Antibody mutations against a Micromonosporaceae DUF317 protein

The target is a DUF317 domain-containing protein from Micromonosporaceae, possibly a single domain of it: MYDVIEFLIRTRGGHEWPAIHRGRMPHVLTPAGWDCVGVSGCGCDYRLRCGDTEVSFSGEPVGWEVSFEGPMPKDVATRLVIAVAAQIEQETNQSIEWIQIDS

The starting antibody Fv, with heavy and light chains each numbered sequentially: VH: EVQLVESGGGLVQPGGSLRLSCAASGFTDSNQAIHWVRQSPGKGLEWVARIVMEFGLARYADSVKGRFTISADTSKNTAYLQMNSLRAEDTAIYYCSRLGSSDIKAFAYWGQGTLVTVSS VL: DIQMTQSPILLSASVGDRVTITCRASQDIYDGLAWYQQRTNGSPRLLIYSASTLMSGVPSRFSGSRSGTDFTLTISSLQPEDIADYYCQQTNRVDRTFGAGTKVEIK

Folding the sequences together gives this model.
């Protein structure tokens, strides 16, 4: 099943968007050790291509909306989100949580 | 029994505003999105917007960004579509809809629809 | 945006005929495709999701299949109650795009 998969990444304490400077987004939102590269051409704040899957990050007041469009399996997408959430936690020094959205 | 009920449709002039409501009942999971899908003779079915009720997380089709705002009142289990700067091409039947489950990523639940007519 | 090209626009057939409606995606959407039925004055009804999985309560004469980016909805033996418009919809991308629809009528 290869339907779109979405997550929310937010601060645990305030349920808010963990703000990241635009110039820092490539470093913080690209999971280290994954075969992913930053790409352009979206209405989002940052986008990756991981194989044939595009991963889009959009900063909203309630958090980072993360959308997976392509063939990446849900368990792999979840591991990517966990990795990025850890990098956001390190960058912002805030406790970070993630939630799968049924959208 | 699962139900979605739209309301608030009507006749408006171009440039006018209208607010649609989608009341949901009978659903047991709280983190699913409410979607708006419209249908017109010229364009058929077109996805418009969705809101993830629990988080207030909105997304819009390019054709309505900046003009439409989706919102939610979780205490009433109701989503709203505020439509501003209406144009003739916004004339359509507006349905609210939900996915079937996390494994059924297609619109399994539909309301009856509410007609919006934008005309001089 | 992924375009969903649906054909035919209009299909006239007799009761008992095998009916096939096709939908082509402009890009690979894998199995991320749904089929809907809409009768006159009714709301859309989900028939099939994930290209080939029948919704509960949908008659077994309906089936779906995929070959690459080409998808088909088949009604094995057309019944009078199957007079309706039929739509495909991709579910692989956020902007859930629909086909233009196929009107099915009885000769």
């Amino acid at each position: 099943m290869y339907d779109v998969i979405e997550f929310l990444i937010r601060t645990r304490g305030g349920h808010e968007w963990p703000a990241i400077h635009r110039g820092r987004m490539p470093h913080v939102l690209t999971p280290a050790g994954w075969d992913c590269v930053g790409v352009s051409g979206c209405g989002c704040d940052y986008r990756l291509r991981c194989g044939d899957t595009e991963v889009s990050f959009s900063g909203e007041p309630v958090g980072w909306e993360v959308s997976f469009e392509g063939p990446m399996p849900k368990d792999v997408a979840t591991r990517l989100v966990i990795a990025v959430a850890a990098q956001i936690e390190q960058e912002t020094n805030q406790s970070i949580e993630w939630i799968q959205i049924d959208s | 029994e699962v139900q979605l009920v739209e309301s608030g449709g009507g006749l408006v002039q171009p440039g006018g505003s209208l607010r649609l409501s989608c009341a949901a009942s009978g659903f047991t999971d709280s983190n699913q999105a409410i979607h708006w899908v419209r249908q017109s003779p010229g364009k058929g079915l077109e996805w418009v917007a969705r809101i993830v009720m629990e988080f207030g997380l909105a997304r819009y089709a390019d054709s309505v960004k900046g003009r439409f705002t989706i919102s939610a009142d979780t205490s009433k289990n109701t989503a709203y579509l505020q439509m501003n700067s209406l144009r003739a091409e916004d004339t359509a039947i507006y349905y609210c809809s939900r996915l079937g489950s996390s494994d059924i990523k297609a619109f399994a639940y539909w309301g009856q629809g509410t007609l919006v007519t934008v005309s001089s | 945006d992924i375009q969903m090209t649906q054909s035919p626009i209009l299909l006239s057939a007799s009761v008992g005929d095998r009916v096939t409606i096709t939908c082509r995606a402009s890009q690979d959407i894998y199995d991320g495709l749904a089929w809907y039925q809409q009768r006159t004055n009714g709301s859309p009804r989900l028939l099939i999701y994930s290209a080939s999985t029948l919704m509960s309560g949908v008659p077994s004469r309906f089936s779906g299949s995929r070959s690459g980016t080409d998808f088909t909805l088949t009604i094995s033996s057309l019944q009078p109650e199957d007079i309706a418009d039929y739509y495909c919809q991709q579910t692989n991308r956020v902007d859930r795009t629909f086909g233009a629809g196929t009107k099915v009528e009885i000769k």

All structures and binding outcomes here come from computation, and none has been measured.

1. What happens with arginine in place of heavy Leu57, glutamate in place of light Ile29 and valine in place of light Arg93? Result: The design ranks far worse than the start, which remains the working design. It has no reliable modelled pose. Originally, Leu57 rests against target Glu60, Val62 and Glu65, Ile29 grazes target Tyr2, and Arg93 forms a salt bridge with target Glu54. Valine cannot make that bridge, which may matter, but the three effects cannot be separated.

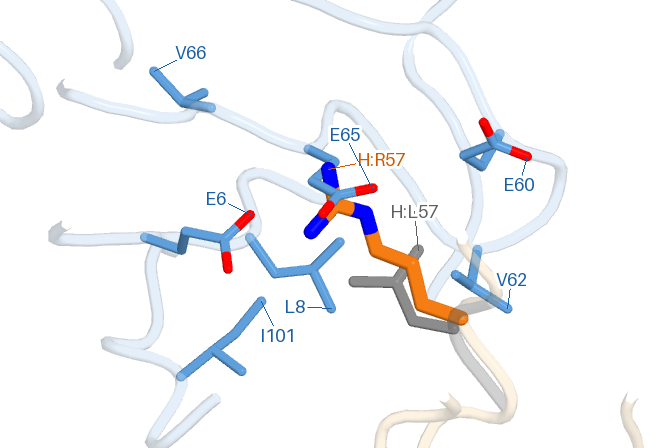
Heavy Leu57 to arginine, laid onto the earlier pose near target Glu60, Val62 and Glu65, with the old side chain gray, the new one orange and target residues blue. Throughout, dashed lines are the polar contacts of just the one model drawn; some don't hold up in repeat predictions, and the text doesn't count them.

2. What does glutamine in place of light Arg96, in CDR-L3, do? Result: It is predicted to weaken binding and is dropped. Arginine hydrogen-bonds to the backbone of target Ser103, whereas the shorter, neutral glutamine holds no steady contact. Light Thr91 also loses its backbone hydrogen bond with target Val4, although light Val94 gains packing there. Arginine's reach and charge probably suit this end of the target chain.

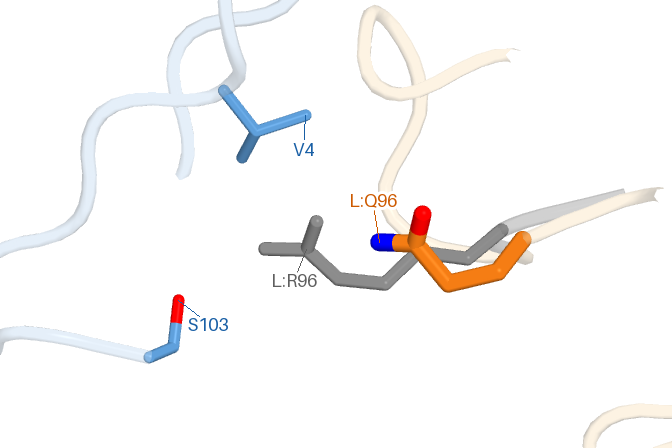
Light Arg96 to glutamine, with target Val4 and Ser103.

3. How does the antibody fare with glutamate in place of heavy Val52, methionine in place of light Asp31 and phenylalanine in place of light Arg96? Result: It ranks far worse, so the working design stands. No dependable pose emerges. Glutamate puts a charge where valine meets the hydrophobic target Ile101. The other two mutations remove side chains that hydrogen-bond to the target backbone, Asp31 at Tyr2 and Arg96 at Ser103. Any of these could contribute.

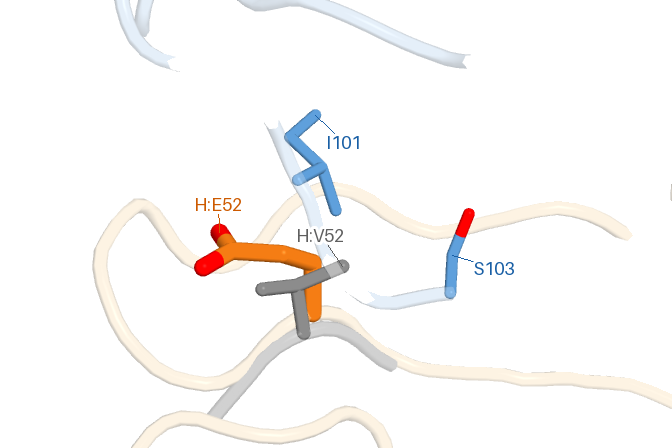
Heavy Val52 to glutamate, laid onto the earlier pose beside target Ile101 and Ser103.

4. What follows from lysine in place of light Val94, in CDR-L3? Result: The mutation is predicted to strengthen binding, and this becomes the working design. Like valine, lysine lies against target Glu69 and hydrogen-bonds to it through its own backbone. Elsewhere, heavy Phe55 gains contact with target Ile101. The contacts do not clearly explain the gain. A positive charge may suit this acidic surface, though no new salt bridge appears.

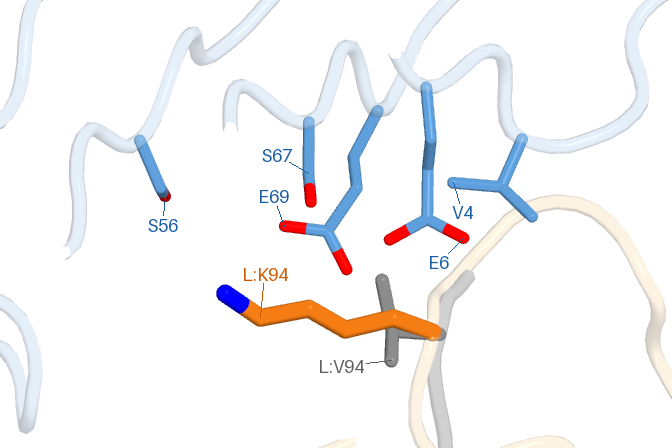
Light Val94 to lysine, with target Glu6, Ser67 and Glu69.

5. What about glutamate in place of the neighboring light Arg93? Result: Predicted binding weakens sharply, and arginine stays. The salt bridge to target Glu54 disappears, and the new glutamate sits against target Glu69, bringing two negative charges together. Heavy Lys105 also loses a salt bridge with target Asp102. Replacing attraction with repulsion is the likely cause.

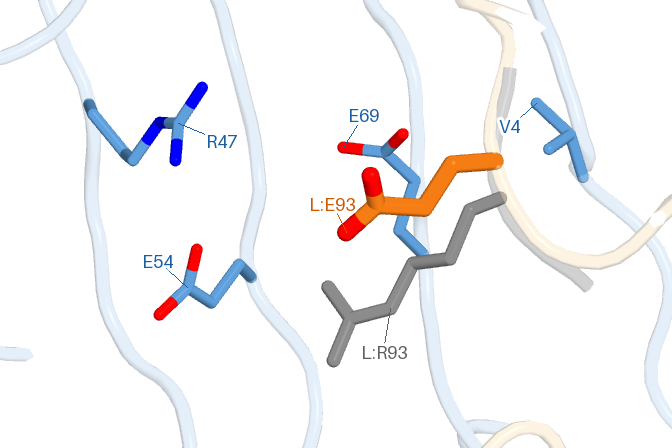
Light Arg93 to glutamate, with target Glu54 and Glu69.

6. Does asparagine in place of heavy Asp29, in CDR-H1, make a difference? Result: The ranking is about the same, so the working design is unchanged. Aspartate has no lasting target contact, and asparagine only brushes target Asp102. Heavy Asn31 gains a backbone hydrogen bond with that residue, while heavy His35 loses its bond to target Ser103. The charge at this peripheral position seems to matter little.

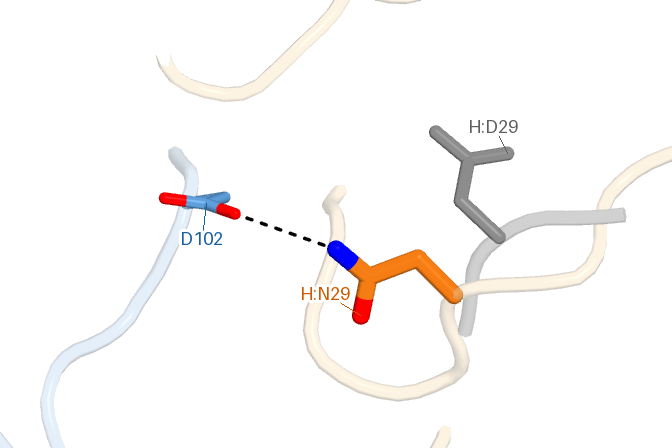
Heavy Asp29 to asparagine, with target Asp102.

7. What comes of histidine in place of heavy Phe55, asparagine in place of light Gly32 and glutamine in place of light Arg96? Result: The combination ranks worse and is set aside. Phenylalanine covers target Leu8, Arg10, Ile99 and Ile101. Histidine keeps Leu8 and Ile99 and hydrogen-bonds to Arg10, but loses Ile101. Asn32 bonds to the backbone of target Tyr2 as light Asp31 lets go of it. Gln96 again lacks the bond to target Ser103. It already ranked worse alone, so the other two mutations need not be harmful.

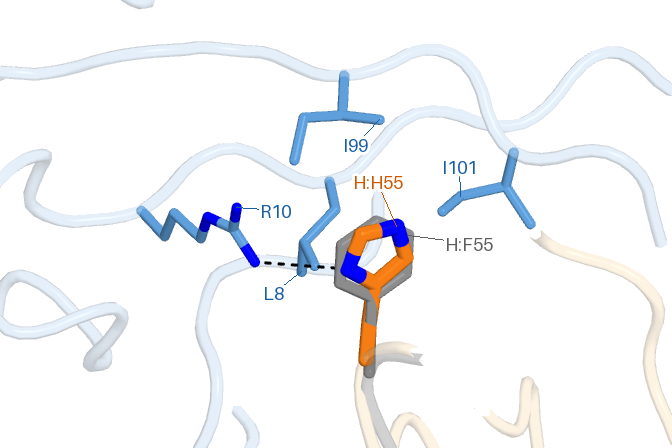
Heavy Phe55 to histidine, with target Leu8, Arg10, Ile99 and Ile101.

8. What is the effect of glutamine in place of heavy Phe55, isoleucine in place of heavy Asp103 and isoleucine in place of light Tyr30? Result: Together they are predicted to weaken binding, and none is kept. Gln55 retains target Leu8 and Ile99 but loses Arg10 and Ile101. Ile30 still meets target Tyr2 and Pro71 but no longer Gly70, and heavy Ile103 gives up a faint contact with target Met1. Losing two broad aromatic faces may cost useful packing, though neither loss is tested alone.

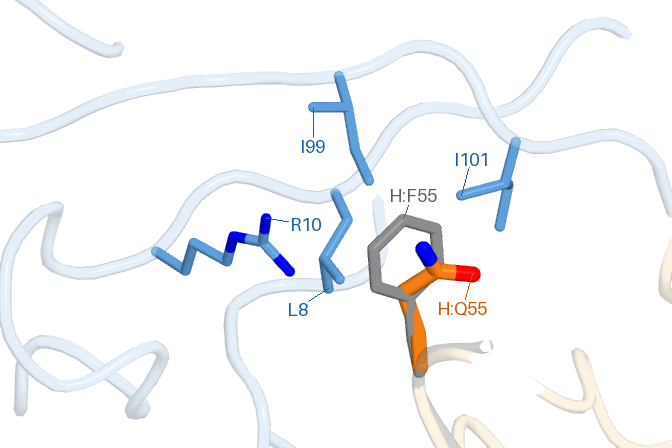
Heavy Phe55 to glutamine, with target Leu8, Arg10, Ile99 and Ile101.

9. How do tyrosine in place of heavy Gln32, glycine in place of heavy Phe55 and lysine in place of light Tyr30 perform? Result: This design ranks far worse and is discarded. Its placement on the target is too uncertain to read contacts from. In the working design, Gln32 hydrogen-bonds to target Asp102, Phe55 covers the patch around target Leu8, and Tyr30 rests on target Tyr2, Gly70 and Pro71. Removing both rings is a plausible cause, but the bulkier residue at heavy 32 could also interfere.

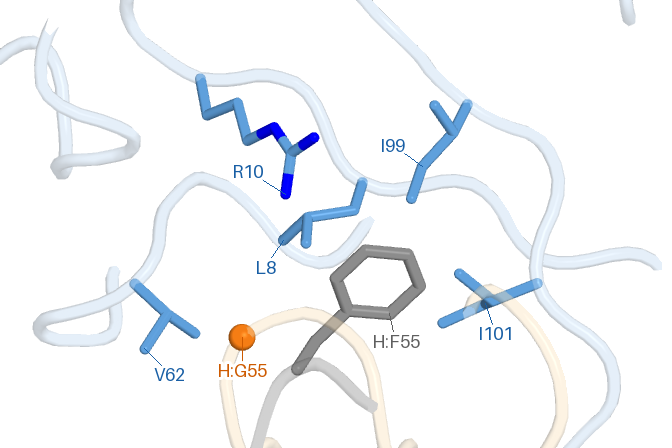
Heavy Phe55 to glycine, laid onto the earlier pose near target Leu8, Ile99 and Ile101.

10. What happens with asparagine in place of heavy Asp29, arginine in place of heavy Lys105 and alanine in place of light Gly32? Result: The design ranks better, and all three mutations join light Lys94 in the working design. In CDR-H3, Arg105 keeps lysine's contact with target Asp3 and salt bridge with Asp102, adding packing on Met1 and a hydrogen bond to the Val4 backbone. Ala32 settles against target Asp3, which glycine only skims. Heavy Phe55 meanwhile loses target Arg10 and Ile101. Asn29 makes no steady contact and was neutral alone, so the gain probably comes from Arg105, Ala32 or both.

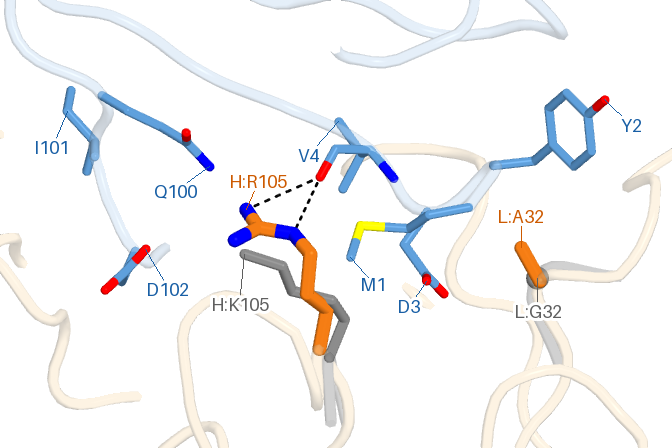
Heavy Lys105 to arginine and light Gly32 to alanine, with target Met1, Asp3, Val4 and Asp102.

11. What do lysine in place of heavy Ala33, histidine in place of heavy Arg50 and glycine in place of light Asp31 do? Result: Binding is predicted to weaken, so the working design holds. Lys33 forms a salt bridge with target Glu6 but loses alanine's backbone bond with target Asp102 and packing on Ser103. His50 only grazes target Glu6, whereas arginine bridges both Glu6 and Glu65. Heavy Arg59 trades target Glu6 for Glu60, and Gly31 loses slight contacts with target Met1 and Tyr2. The new bridges apparently fail to replace the original network.

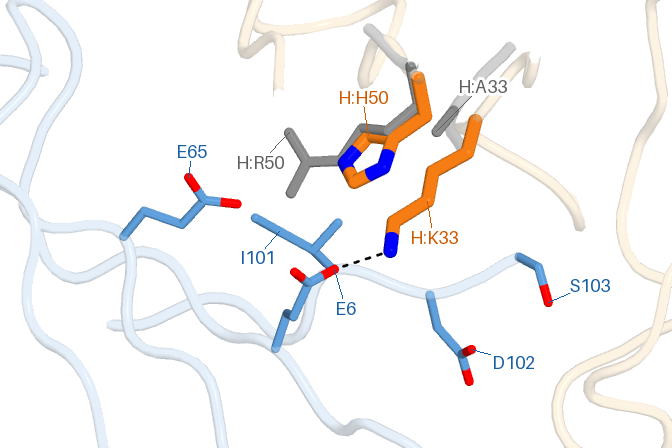
Heavy Ala33 to lysine and heavy Arg50 to histidine, with target Glu6, Glu65, Asp102 and Ser103.

12. Does serine in place of heavy Gln32, in CDR-H1, change anything? Result: The ranking hardly moves, and glutamine stays. Glutamine lies against target Asp102, which the shorter serine scarcely reaches, and light Thr91 loses its packing on target Asp3. Neither contact appears essential.

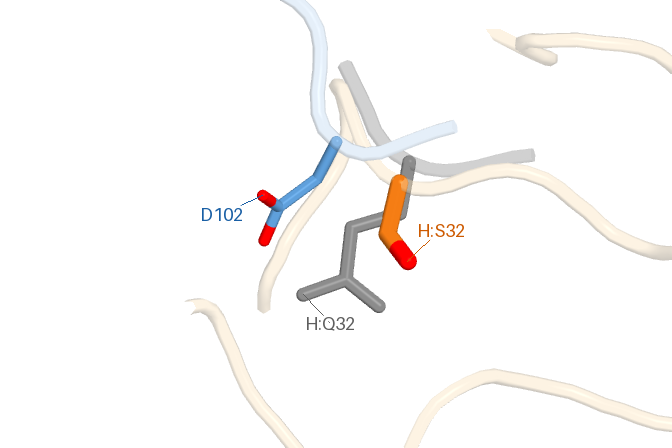
Heavy Gln32 to serine, with target Asp102.

13. What about proline in place of heavy Ala58, in CDR-H2? Result: Predicted binding is essentially unchanged, and the mutation is not adopted. Neither residue makes steady contact with the target. Heavy Leu57 gains packing on target Glu65 and heavy Arg105 on target Ile5, without evident benefit. The loop seems to tolerate proline's stiffer backbone.

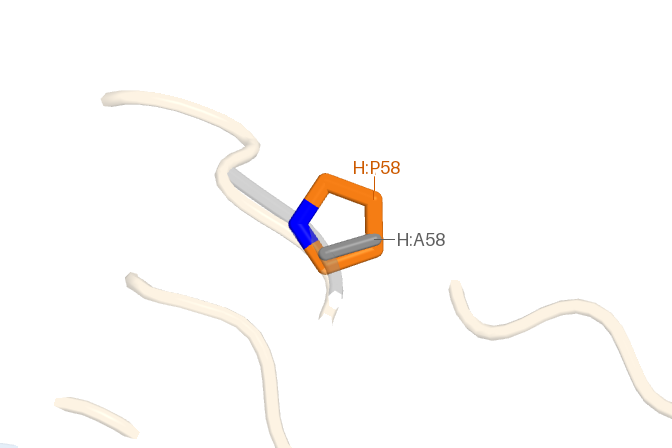
Heavy Ala58 to proline, with no target residue close enough to draw.

14. How do glutamine in place of heavy His35, glutamate in place of heavy Arg50 and arginine in place of light Lys94 fare? Result: They rank far worse and are not carried forward. Gln35 loses histidine's hydrogen bond to the backbone of target Ser103, and light Arg96 loses its own. Glu50 gives up salt bridges with target Glu6 and Glu65 and places a like charge beside Glu6. Arg94 keeps lysine's contacts and adds a salt bridge with target Glu69, but approaches the positive target Arg47. The charge reversal at heavy 50 is a likely contributor, though it is not isolated.

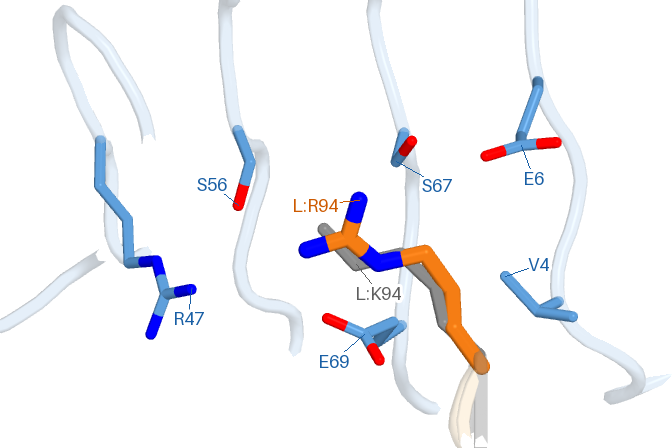
Light Lys94 to arginine, with target Arg47, Ser67 and Glu69.

15. What does tyrosine in place of heavy Asn31, in CDR-H1, bring? Result: It ranks about level with the working design, which keeps asparagine. The ring packs against target Ile99, while asparagine's hydrogen bond to the backbone of target Gln100 is lost. The backbone bond with target Asp102 survives. A polar contact seems to be exchanged for a hydrophobic one of similar worth.

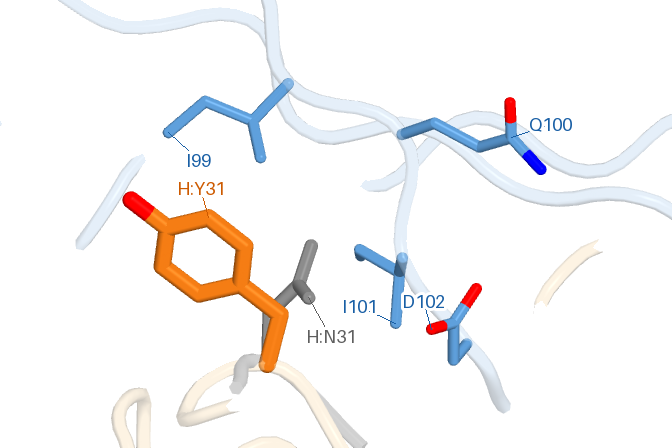
Heavy Asn31 to tyrosine, with target Ile99, Gln100 and Asp102.

16. What follows from glutamate in place of heavy Ser30, glycine in place of heavy Ala33 and serine in place of heavy Arg105? Result: There is little predicted change, and the working design stays. Heavy position 30 has no steady contact either way. Gly33 loses the backbone bond with target Asp102 and packing on Ser103. Ser105 keeps only target Asp3, giving up Met1, Val4 and the Asp102 salt bridge. The contacts do not explain why so much loss is tolerated, which cautions against crediting Arg105 alone for design 10.

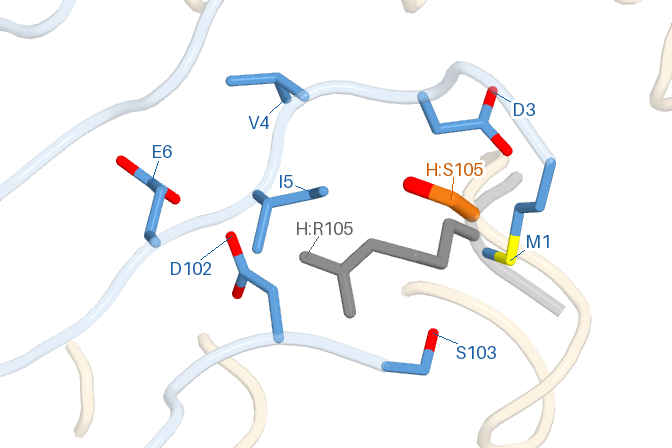
Heavy Arg105 to serine, with target Met1, Asp3, Val4 and Asp102.

17. What is the effect of leucine in place of heavy Val52, in CDR-H2? Result: The design ranks worse, so valine remains. Leucine keeps the contact with target Ile101 and also reaches Ser103, and heavy Asn29 gains a hydrogen bond to target Asp102. However, heavy Arg59 shifts its salt bridge from target Glu6 to Glu60, as in design 11. The longer side chain may crowd this spot and disturb the nearby charge pairing.

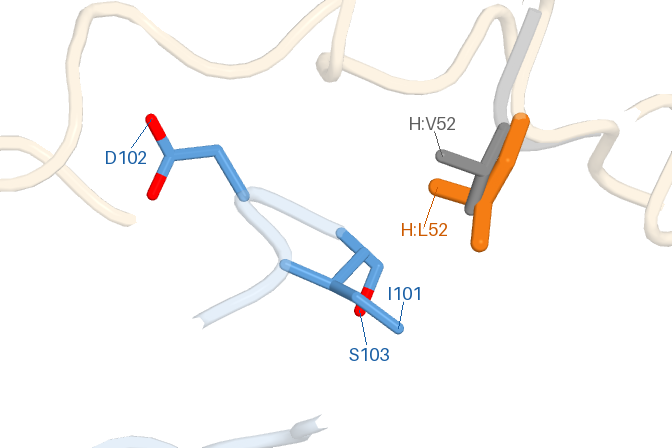
Heavy Val52 to leucine, with target Ile101, Asp102 and Ser103.

18. Does threonine in place of heavy Leu99, in CDR-H3, matter? Result: It ranks much the same, and leucine is retained. Both side chains rest against target Ser103. Heavy Arg105 exchanges its hydrogen bond to the backbone of target Val4 for one to Ser103, and gains packing on Asp102. A smaller, more polar residue seems to serve equally well here.

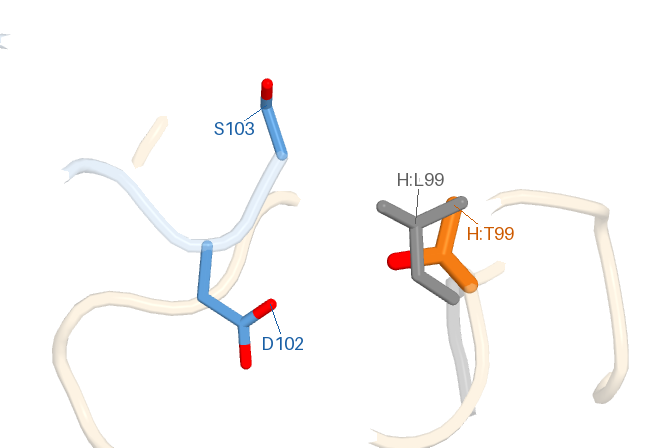
Heavy Leu99 to threonine, with target Asp102 and Ser103.

The best overall is design 10, which carries heavy Asn29 and Arg105 with light Ala32 and Lys94. It ranks better than the start, and its predicted interface is moderately confident.

Its sequence is: VH: EVQLVESGGGLVQPGGSLRLSCAASGFTNSNQAIHWVRQSPGKGLEWVARIVMEFGLARYADSVKGRFTISADTSKNTAYLQMNSLRAEDTAIYYCSRLGSSDIRAFAYWGQGTLVTVSS VL: DIQMTQSPILLSASVGDRVTITCRASQDIYDALAWYQQRTNGSPRLLIYSASTLMSGVPSRFSGSRSGTDFTLTISSLQPEDIADYYCQQTNRKDRTFGAGTKVEIK

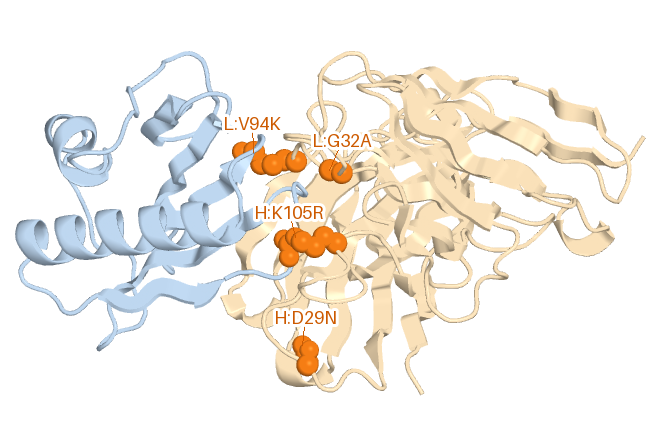
The whole final complex, with the target pale blue, the antibody pale orange and side chains that differ from the start as orange spheres.

What does this target want from a binder? The predictions favor positive side chains facing its acidic strands: heavy Arg50 and Arg59 at target Glu6 and Glu65, light Arg93 at target Glu54, and light Lys94 beside target Glu69. They also favor hydrogen bonds to the backbone of target Ser103, made by light Arg96 and heavy His35, with direct support strongest for Arg96.

For packing, the predictions favor a compact valine at heavy 52 against target Ile101. Aromatic rings at heavy 55, over target Leu8 and Ile99, and at light 30, over target Tyr2 and Pro71, also seem preferred, though that evidence comes from combined mutations. Heavy Arg105 and light Ala32 appear to help near target Asp3, but their separate shares are unknown. Heavy positions 29, 31, 32, 58 and 99 each tolerate the single mutation tried.

The predictions argue against glutamate at light 93 and probably heavy 50, glutamine at light 96, and extra bulk at heavy 52. They favor preserving the existing charge pairs over simply adding contacts.